Side-chain swaps in a minibinder against a halobacterial output domain

The target was a halobacterial output domain-containing protein from Halobacteria, and the sequence used may represent only one domain of it.

Target sequence: MGPENQEQQLLVEYEIPADESVSMAAVHAVSSLKECEPWELSPLYRTIDPEMLDDLCESQRDGIVKFVYSGFHITVEEGEYLLLRPADHG

Starting binder, 66 residues: MSRKARAIYREFMWLIKEMKEKAIEKLAEAKSEEEREEIIKESNEAFRRFIEDNSDDFNLLLKEMQ

The predicted pose of the binder on its target:
């Protein structure tokens, strides 16, 4: 398998605003990429407990948290950034 | 209130706030009564669709709030 690592996929970096939780930021970032409104997406709680996600990211600021939501692989780095990549590999 | 109901409540309240803020933003920019009526109609339709798409969870929330 050649160098199909990530150049053919959009990798979007989203800086989490100071007044947003990771869970809110995830919904906003995905809705922006899909060019739809946040309430038009499947709710985050159906994928992952938002309080648990927020607590994990807050307690693991030096770590990396990864999950899949609404067709995107989402990576949370340092509790400050989301990296989003479409989950259409397969 | 259960953990599941709390997660539903938190996200619904936040999303409804987002819908309201978006409608207010659009109304502030409207230039005619026709445009204002369309914005209100679209906002009401969006809210109704949101409730319909999440009716099971909304009903679970109502049951938990007794």
């Amino acid at each position: 398998m050649g160098p199909e690592n990530q150049e053919q996929q959009l990798l979007v970096e989203y800086e989490i605003p100071a007044d947003e939780s990771v869970s809110m930021a995830a919904v906003h970032a995905v809705s922006s990429l899909k060019e739809c409104e946040p309430w038009e997406l499947s709710p985050l709680y159906r994928t992952i407990d938002p309080e648990m996600l927020d607590d994990l990211c807050e307690s693991q600021r030096d770590g990396i948290v990864k999950f899949v939501y609404s067709g995107f692989h989402i990576t949370v780095e340092e509790g400050e950034y989301l990296l989003l990549r479409p989950a259409d590999h397969g | 209130m259960s953990r599941k109901a709390r997660a539903i409540y938190r996200e619904f309240m936040w999303l409804i706030k987002e819908m309201k803020e978006k409608a207010i933003e659009k109304l502030a920019e409207a230039k005619s009564e026709e445009e204002r009526e369309e914005i209100i109609k679209e906002s009401n339709e969006a809210f109704r669709r949101f409730i319909e798409d999440n009716s099971d969870d909304f009903n679970l929330l109502l049951k938990e709030m007794q």

The site was largely helical. It included target Met24, Val27 and His28, the Pro38 and Trp39 pair, a stretch from Pro43 to Arg46, and the acidic Asp49 and Glu51. The binder met it mainly through its first helix, with some contacts from the second. All structures and outcomes were computed by prediction, not measured in an assay. Each candidate was compared with the parent sequence, meaning the best design up to that point.

The first candidate swapped Arg6 to Asp and Arg10 to Ser, and its predicted binding was probably indistinguishable from that of the parent sequence. On the first helix, Arg6 had formed a salt bridge with target Glu51, while Arg10 had paired with target Asp54 and hydrogen-bonded to target Ser23. Neither replacement held a stable contact, suggesting that these links contributed little. The swaps were not kept.

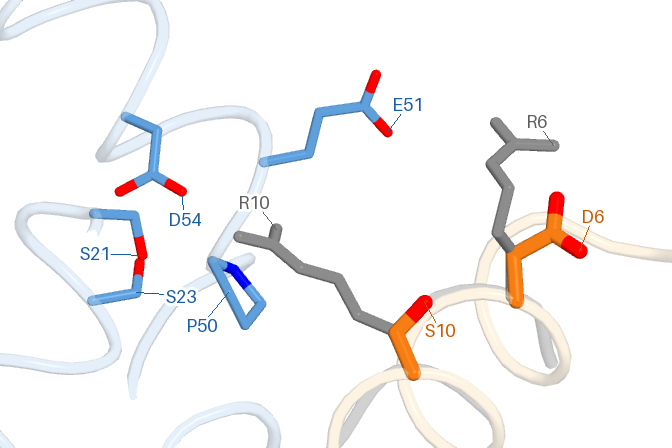
Arg6 to Asp and Arg10 to Ser near target Ser23, Glu51 and Asp54, with old side chains gray, new ones orange and target residues blue. These views use one predicted model apiece and draw its polar contacts as dashes; the description keeps to bonds found in a majority of the models.

In this binder, Glu11 to Asp with Asn54 to Phe was predicted to reduce binding sharply. Glu11 had rested against target Pro43, Leu44 and Tyr45 and hydrogen-bonded to the backbone of the latter two. Asp, a carbon shorter, kept only the Tyr45 packing, probably for lack of reach. On the second helix, Phe54 traded a hydrogen bond to target Arg46 for packing on Pro43 and Tyr45. Binder Ala7 gained contact with target Pro50, but binder Phe12 left Tyr45.

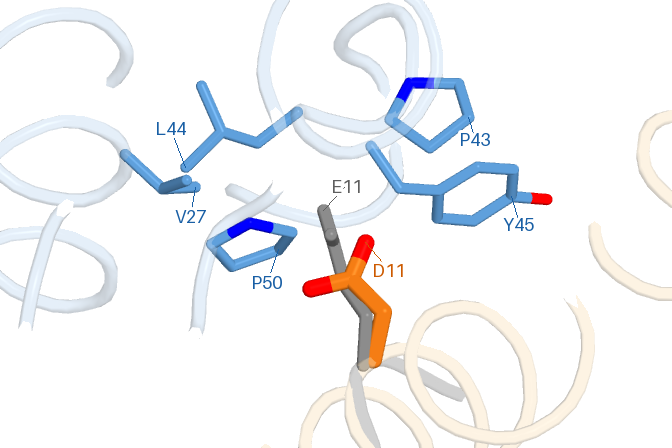
Glu11 to Asp beside target Pro43, Leu44 and Tyr45.

In the variant with Lys22 to Glu, Phe50 to His and Asp57 to Asn, modelled recognition of the target was far poorer. No reliable bound arrangement emerged. Lys22 and Phe50, one from each helix, had both lain against target Trp39. Asp57 had packed against and hydrogen-bonded to target Tyr45 while forming a salt bridge with target Arg46. Neutral Asn cannot form that bridge, although the more polar surroundings offered to Trp39 may also have mattered.

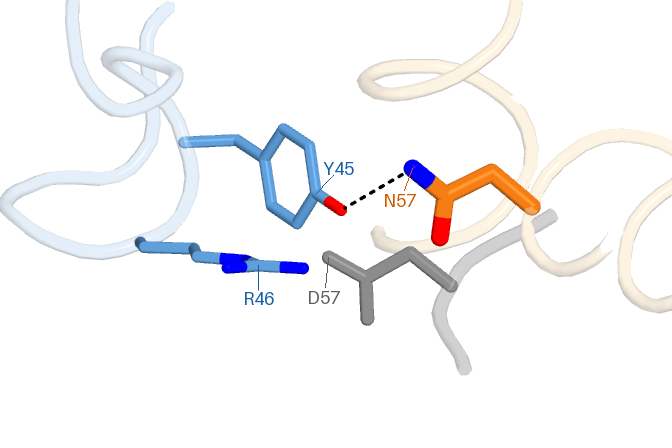
Asp57 to Asn beside target Tyr45 and Arg46.

Arg3 to Tyr, Glu11 to Lys and Trp14 to Phe gave a candidate predicted to bind far more loosely than the parent sequence. Its position on the target was uncertain. Tyr lacks the charge with which Arg3 had paired with target Asp49, and Lys cannot accept hydrogen bonds from backbone amides as Glu can. Phe also offers less surface than Trp14 had spread over target Met24, Val27 and His28.

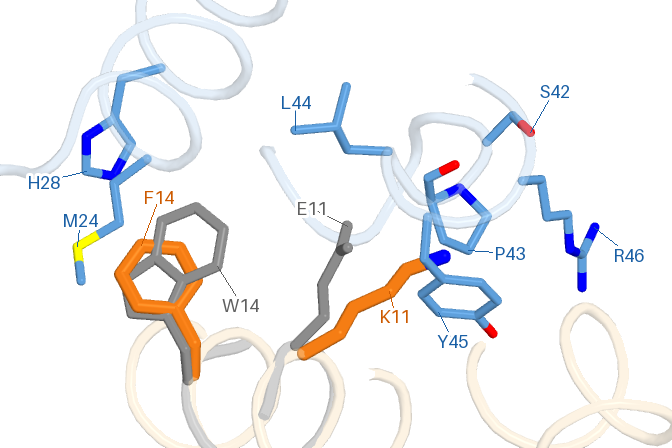
Glu11 to Lys and Trp14 to Phe, with the variant laid onto the parent pose, near target Met24, His28, Leu44 and Tyr45.

Swapping Ile8 to Leu and Leu15 to Ile greatly reduced predicted binding. Residue 8 still touched target Tyr45, residue 15 still touched target Pro38 and Trp39, and binder Glu18 added packing against target His28. The contacts did not explain the loss. Since Leu and Ile differ only in branching, exact shape may have mattered at one or both positions.

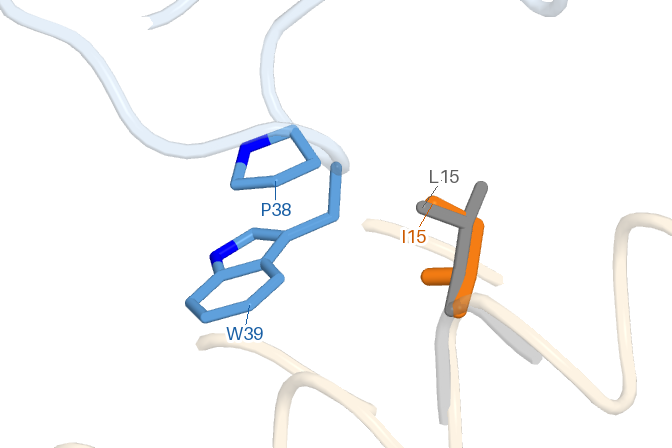
Leu15 to Ile against target Pro38 and Trp39.

In the Leu15 to Phe and Glu18 to Gln variant, computed recognition was poorer. Phe15 kept target Pro38 and Trp39 and also reached Val27 and Pro43. Gln18 preserved the hydrogen bond to target His28 and the packing on Trp39. Elsewhere, binder Ala7 met target Pro50, binder Trp14 met Pro38, and binder Lys22 paired with target Glu37. The broader interface thus brought no benefit, perhaps because the ring fitted awkwardly or the charge at position 18 was missed.

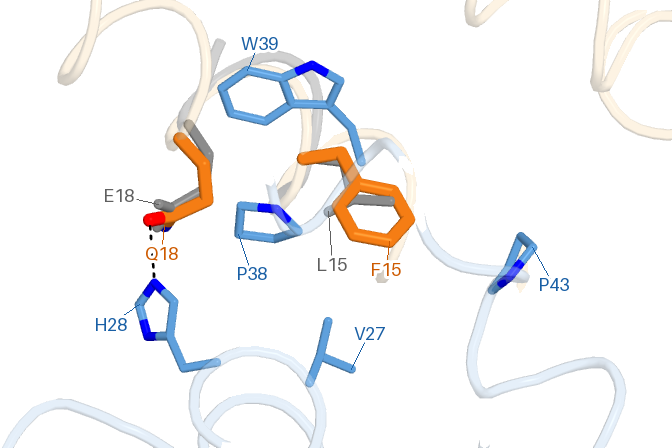
Leu15 to Phe and Glu18 to Gln among target Val27, His28, Pro38, Trp39 and Pro43.

With Leu15 to Asp and Glu18 to Arg, the candidate was expected to bind much more loosely. It could not be placed on the target with confidence. Asp put a charge where Leu had covered target Pro38 and Trp39, and burying a carboxylate against such rings is generally costly. Arg reversed the charge of the side chain that had hydrogen-bonded to target His28.

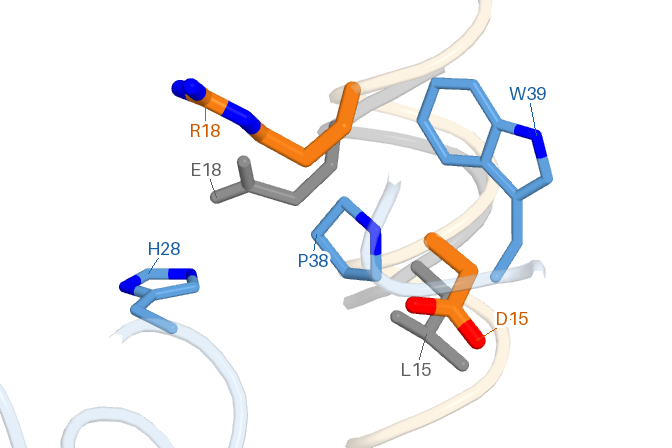
Leu15 to Asp and Glu18 to Arg near target His28, Pro38 and Trp39.

Together, Trp14 to Tyr, Ala46 to Trp and Asp57 to Glu were predicted to weaken binding severely. No dependable complex was obtained. Tyr offered a smaller, more polar ring to target Met24, Val27 and His28. Binder Ala46, on the second helix, had only grazed target Trp39, and a bulky replacement may have crowded it. Glu57 retained the charge, but its extra length could have misaligned it with target Tyr45 and Arg46.

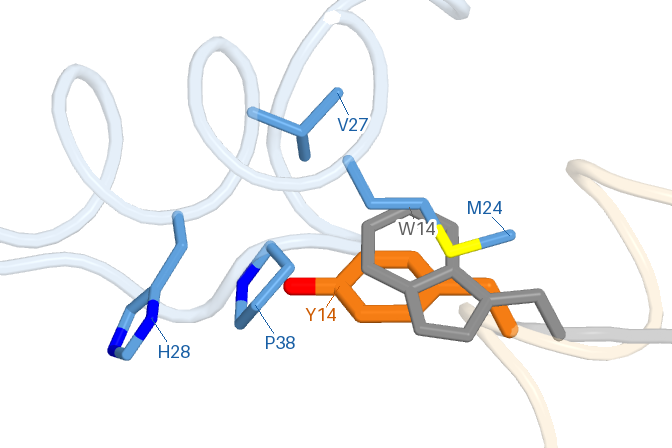
Trp14 to Tyr near target Met24, Val27, His28 and Pro38.

For the variant carrying Arg6 to Glu, Ile8 to Phe and Leu15 to Gln, predicted recognition was much poorer. The binding arrangement was unresolved. Arg6 had paired with target Glu51, but an acid at position 6 had already been tolerated in the first candidate. The likelier causes were a larger side chain against target Tyr45 or a polar amide against target Pro38 and Trp39.

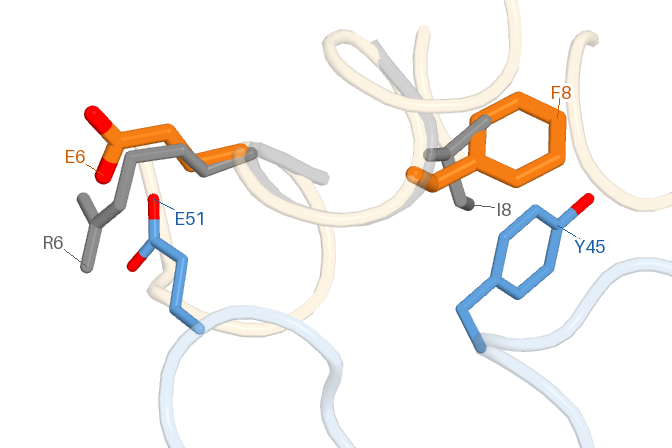
Arg6 to Glu and Ile8 to Phe, with the variant laid onto the parent pose, near target Tyr45 and Glu51.

Ile8 to Trp with Met19 to Asn was flagged as probably far looser than the parent sequence. Trp8 kept target Tyr45 and extended to Pro43, while binder Phe12 lost its hold on Tyr45, possibly displaced by the large ring. Asn19 still touched target Trp39, but a short amide seemed a poorer partner for that aromatic surface than Met.

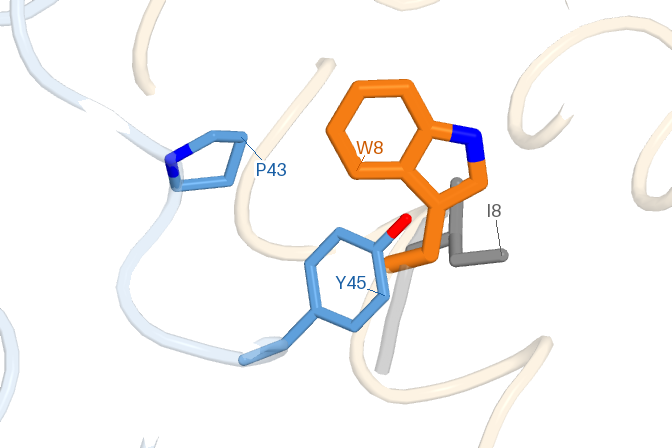
Ile8 to Trp beside target Pro43 and Tyr45.

In this binder, Leu15 to Asn and Glu18 to Asn caused a large fall in computed binding. The prediction did not settle on a bound position. Asn15 is close to Leu in size, so its polarity was a plausible liability against target Pro38 and Trp39. Asn18, shorter than Glu, may have struggled to reach target His28 and Trp39.

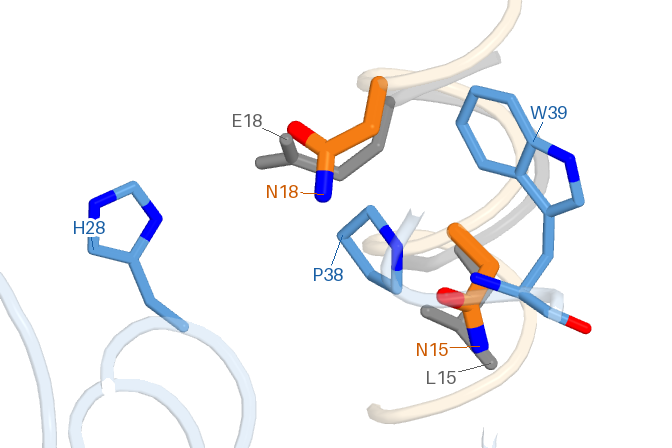
Leu15 to Asn and Glu18 to Asn near target His28, Pro38 and Trp39.

In the Ala7 to Ile and Met19 to Ile variant, modelled recognition was better. Ala7, on the first helix, had only brushed target Tyr45 and Pro50, whereas Ile packed against both. Ile19 maintained the nonpolar contact with target Trp39. Filling the space at position 7 was a plausible explanation, although neither swap was tested alone. This candidate became the parent sequence.

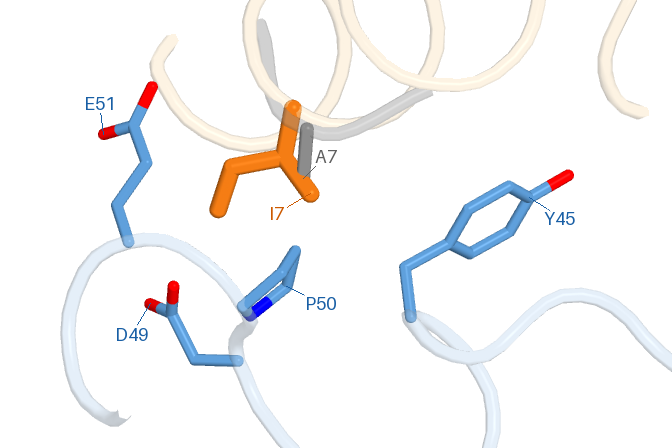
Ala7 to Ile near target Tyr45, Asp49, Pro50 and Glu51.

Glu29 to Asn, Phe47 to Leu and Asp53 to Glu left predicted binding about level with the new parent sequence. Positions 29 and 47 had no lasting target contact before or after, and either acid at position 53 only skimmed target Arg46. The interface was apparently little affected, and the swaps were not retained.

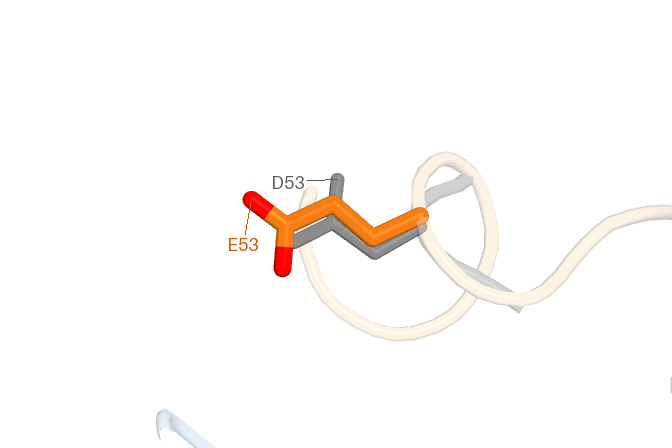
Asp53 to Glu, with no target residue close enough to be drawn.

Swapping Arg10 to Lys, Phe12 to Leu and Lys20 to Val was predicted to boost binding. Lys10 gave up the packing on target Glu51 and the salt bridge to target Asp54 that Arg had made. Leu12 stayed against target Tyr45, binder Ile7 lost contact with that ring, and position 20 remained off the interface. These contacts did not account for the gain, though Leu may have fitted beside Tyr45 more comfortably. All three swaps joined the parent sequence.

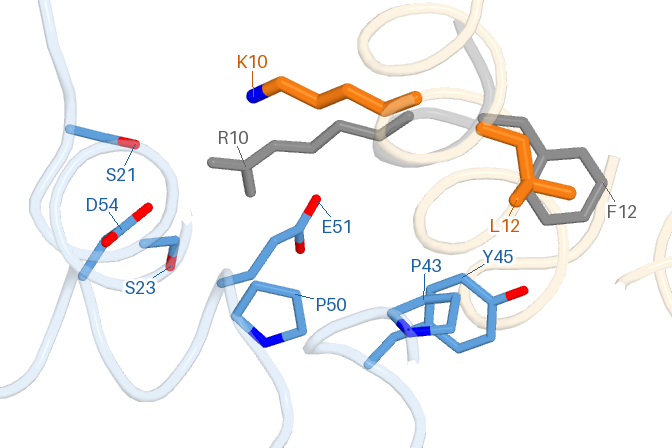
Arg10 to Lys and Phe12 to Leu near target Tyr45, Glu51 and Asp54.

In the variant with Leu12 to Tyr, Asp53 to Glu and Asp57 to Gln, computed recognition was far poorer. No trustworthy arrangement was found. Glu53, near target Arg46, had been tolerated earlier, which pointed toward the other swaps. Tyr12 brought bulk and a hydroxyl to the contact with target Tyr45, and Gln57 removed the charge that had paired with Arg46.

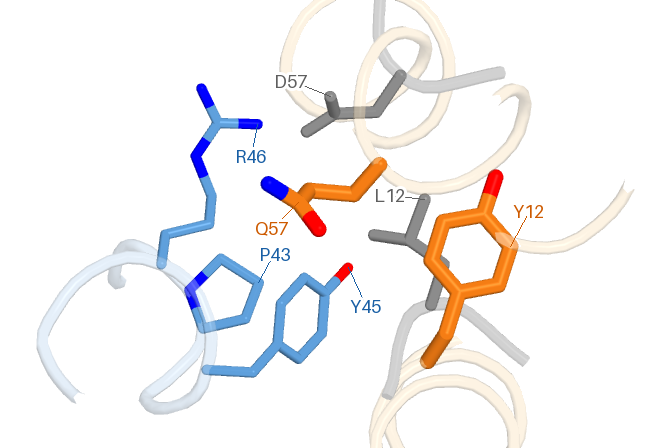
Leu12 to Tyr and Asp57 to Gln near target Pro43, Tyr45 and Arg46.

The candidate with Glu11 to Ala, Leu12 to Val and Leu15 to Ala was expected to be much looser than the parent sequence. Ala11 lost the backbone hydrogen bonds and touched only target Tyr45. Val12 no longer held Tyr45, and Ala15 lost target Pro38 and scarcely reached Trp39. Binder Ile7 regained Tyr45, binder Lys10 paired with target Glu51 and binder Trp14 met Pro38, but these gains apparently could not offset a hollowed-out center.

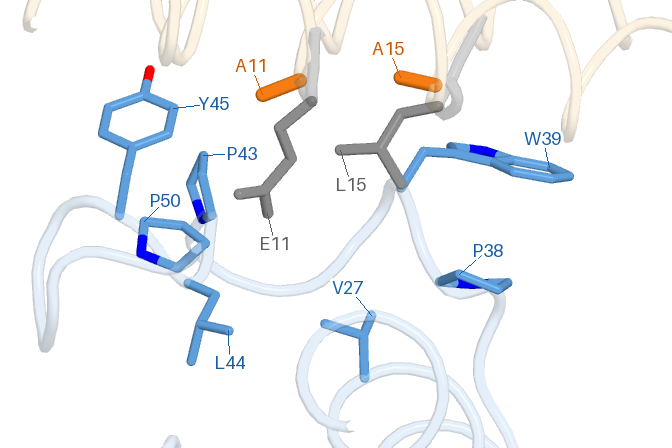
Glu11 to Ala and Leu15 to Ala facing target Pro38, Trp39, Pro43, Leu44 and Tyr45.

Ile24 to Val, Ala30 to Ser and Asn59 to Glu did not appreciably alter predicted binding. These positions lay in the first helix, the connecting loop and the second helix, respectively, and none engaged the target consistently in either form. The parent sequence was unchanged.

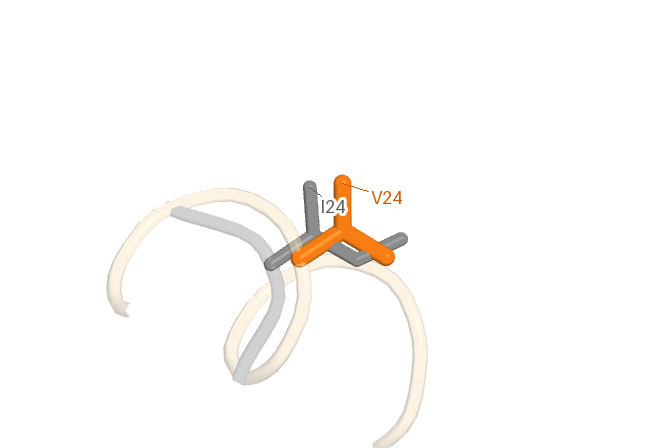
Ile24 to Val, with no target residue near enough to be drawn.

In the Arg3 to Met, Leu12 to Arg and Leu15 to Ala variant, modelled recognition was much poorer. The binder's placement was uncertain. Met could not reproduce the salt bridges from Arg3 to target Asp49 and Glu51. Arg12 introduced a charge where Leu had lain against target Tyr45, and Ala15 again offered little to cover target Pro38 and Trp39.

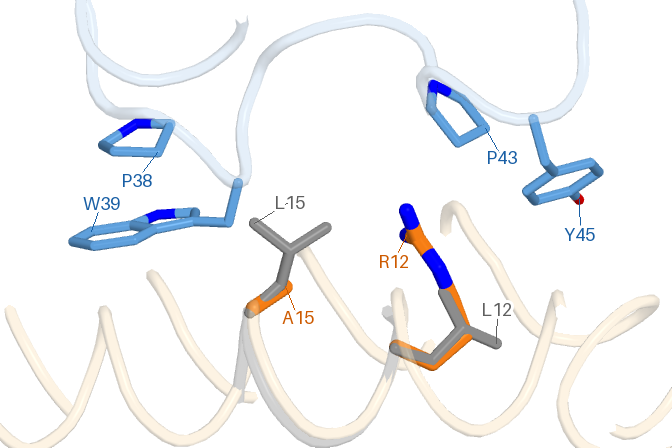
Leu12 to Arg and Leu15 to Ala near target Pro38, Trp39, Pro43 and Tyr45.

The best design overall carried Ala7 to Ile, Arg10 to Lys, Phe12 to Leu, Met19 to Ile and Lys20 to Val. It was predicted to bind far better than the starting binder, with a confidently modelled interface.

Final sequence: MSRKARIIYKELMWLIKEIVEKAIEKLAEAKSEEEREEIIKESNEAFRRFIEDNSDDFNLLLKEMQ

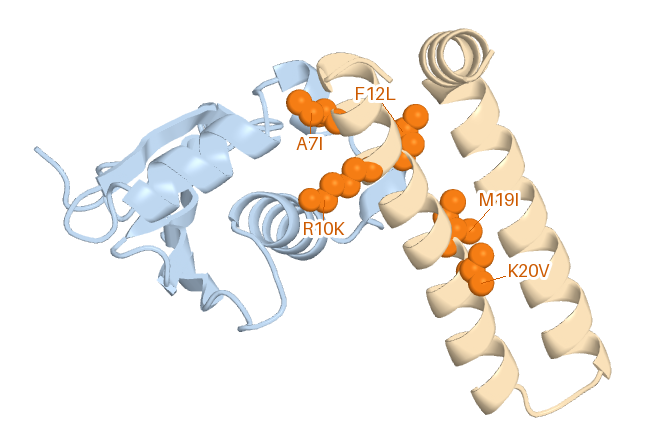
The final complex, with the target pale blue, the binder pale orange and the side chains that differ from the start shown as orange spheres.

The predictions favored close nonpolar packing around target Trp39 and Tyr45, although grouped swaps left each position's contribution inferred. Binder Leu15, Ile19, Phe50 and Lys22 surrounded Trp39, while Ile8 and Leu12 met Tyr45. Binder Ile7 lay against target Pro50 and Glu51, and the broad ring of Trp14 covered target Met24, Val27 and His28. The favored polar groups were a long acid at position 11 for the target Leu44 and Tyr45 backbone, a short acid at 57 for target Tyr45 and Arg46, and Glu18 for target His28. Binder Asn54 and Arg3 also remained, facing target Arg46 and the Asp49 and Glu51 pair, respectively.

Every candidate that replaced Ile8, Glu11, Trp14, Leu15, Glu18 or Asp57 lost predicted binding, even with conservative swaps. The salt bridges at binder positions 6 and 10 appeared dispensable, and the positions tested away from the interface were tolerant. The predictions argued against placing polar or undersized side chains in the nonpolar center, removing the acids at 11 and 57, or adding bulk at 8 and 15 merely to touch more of the target.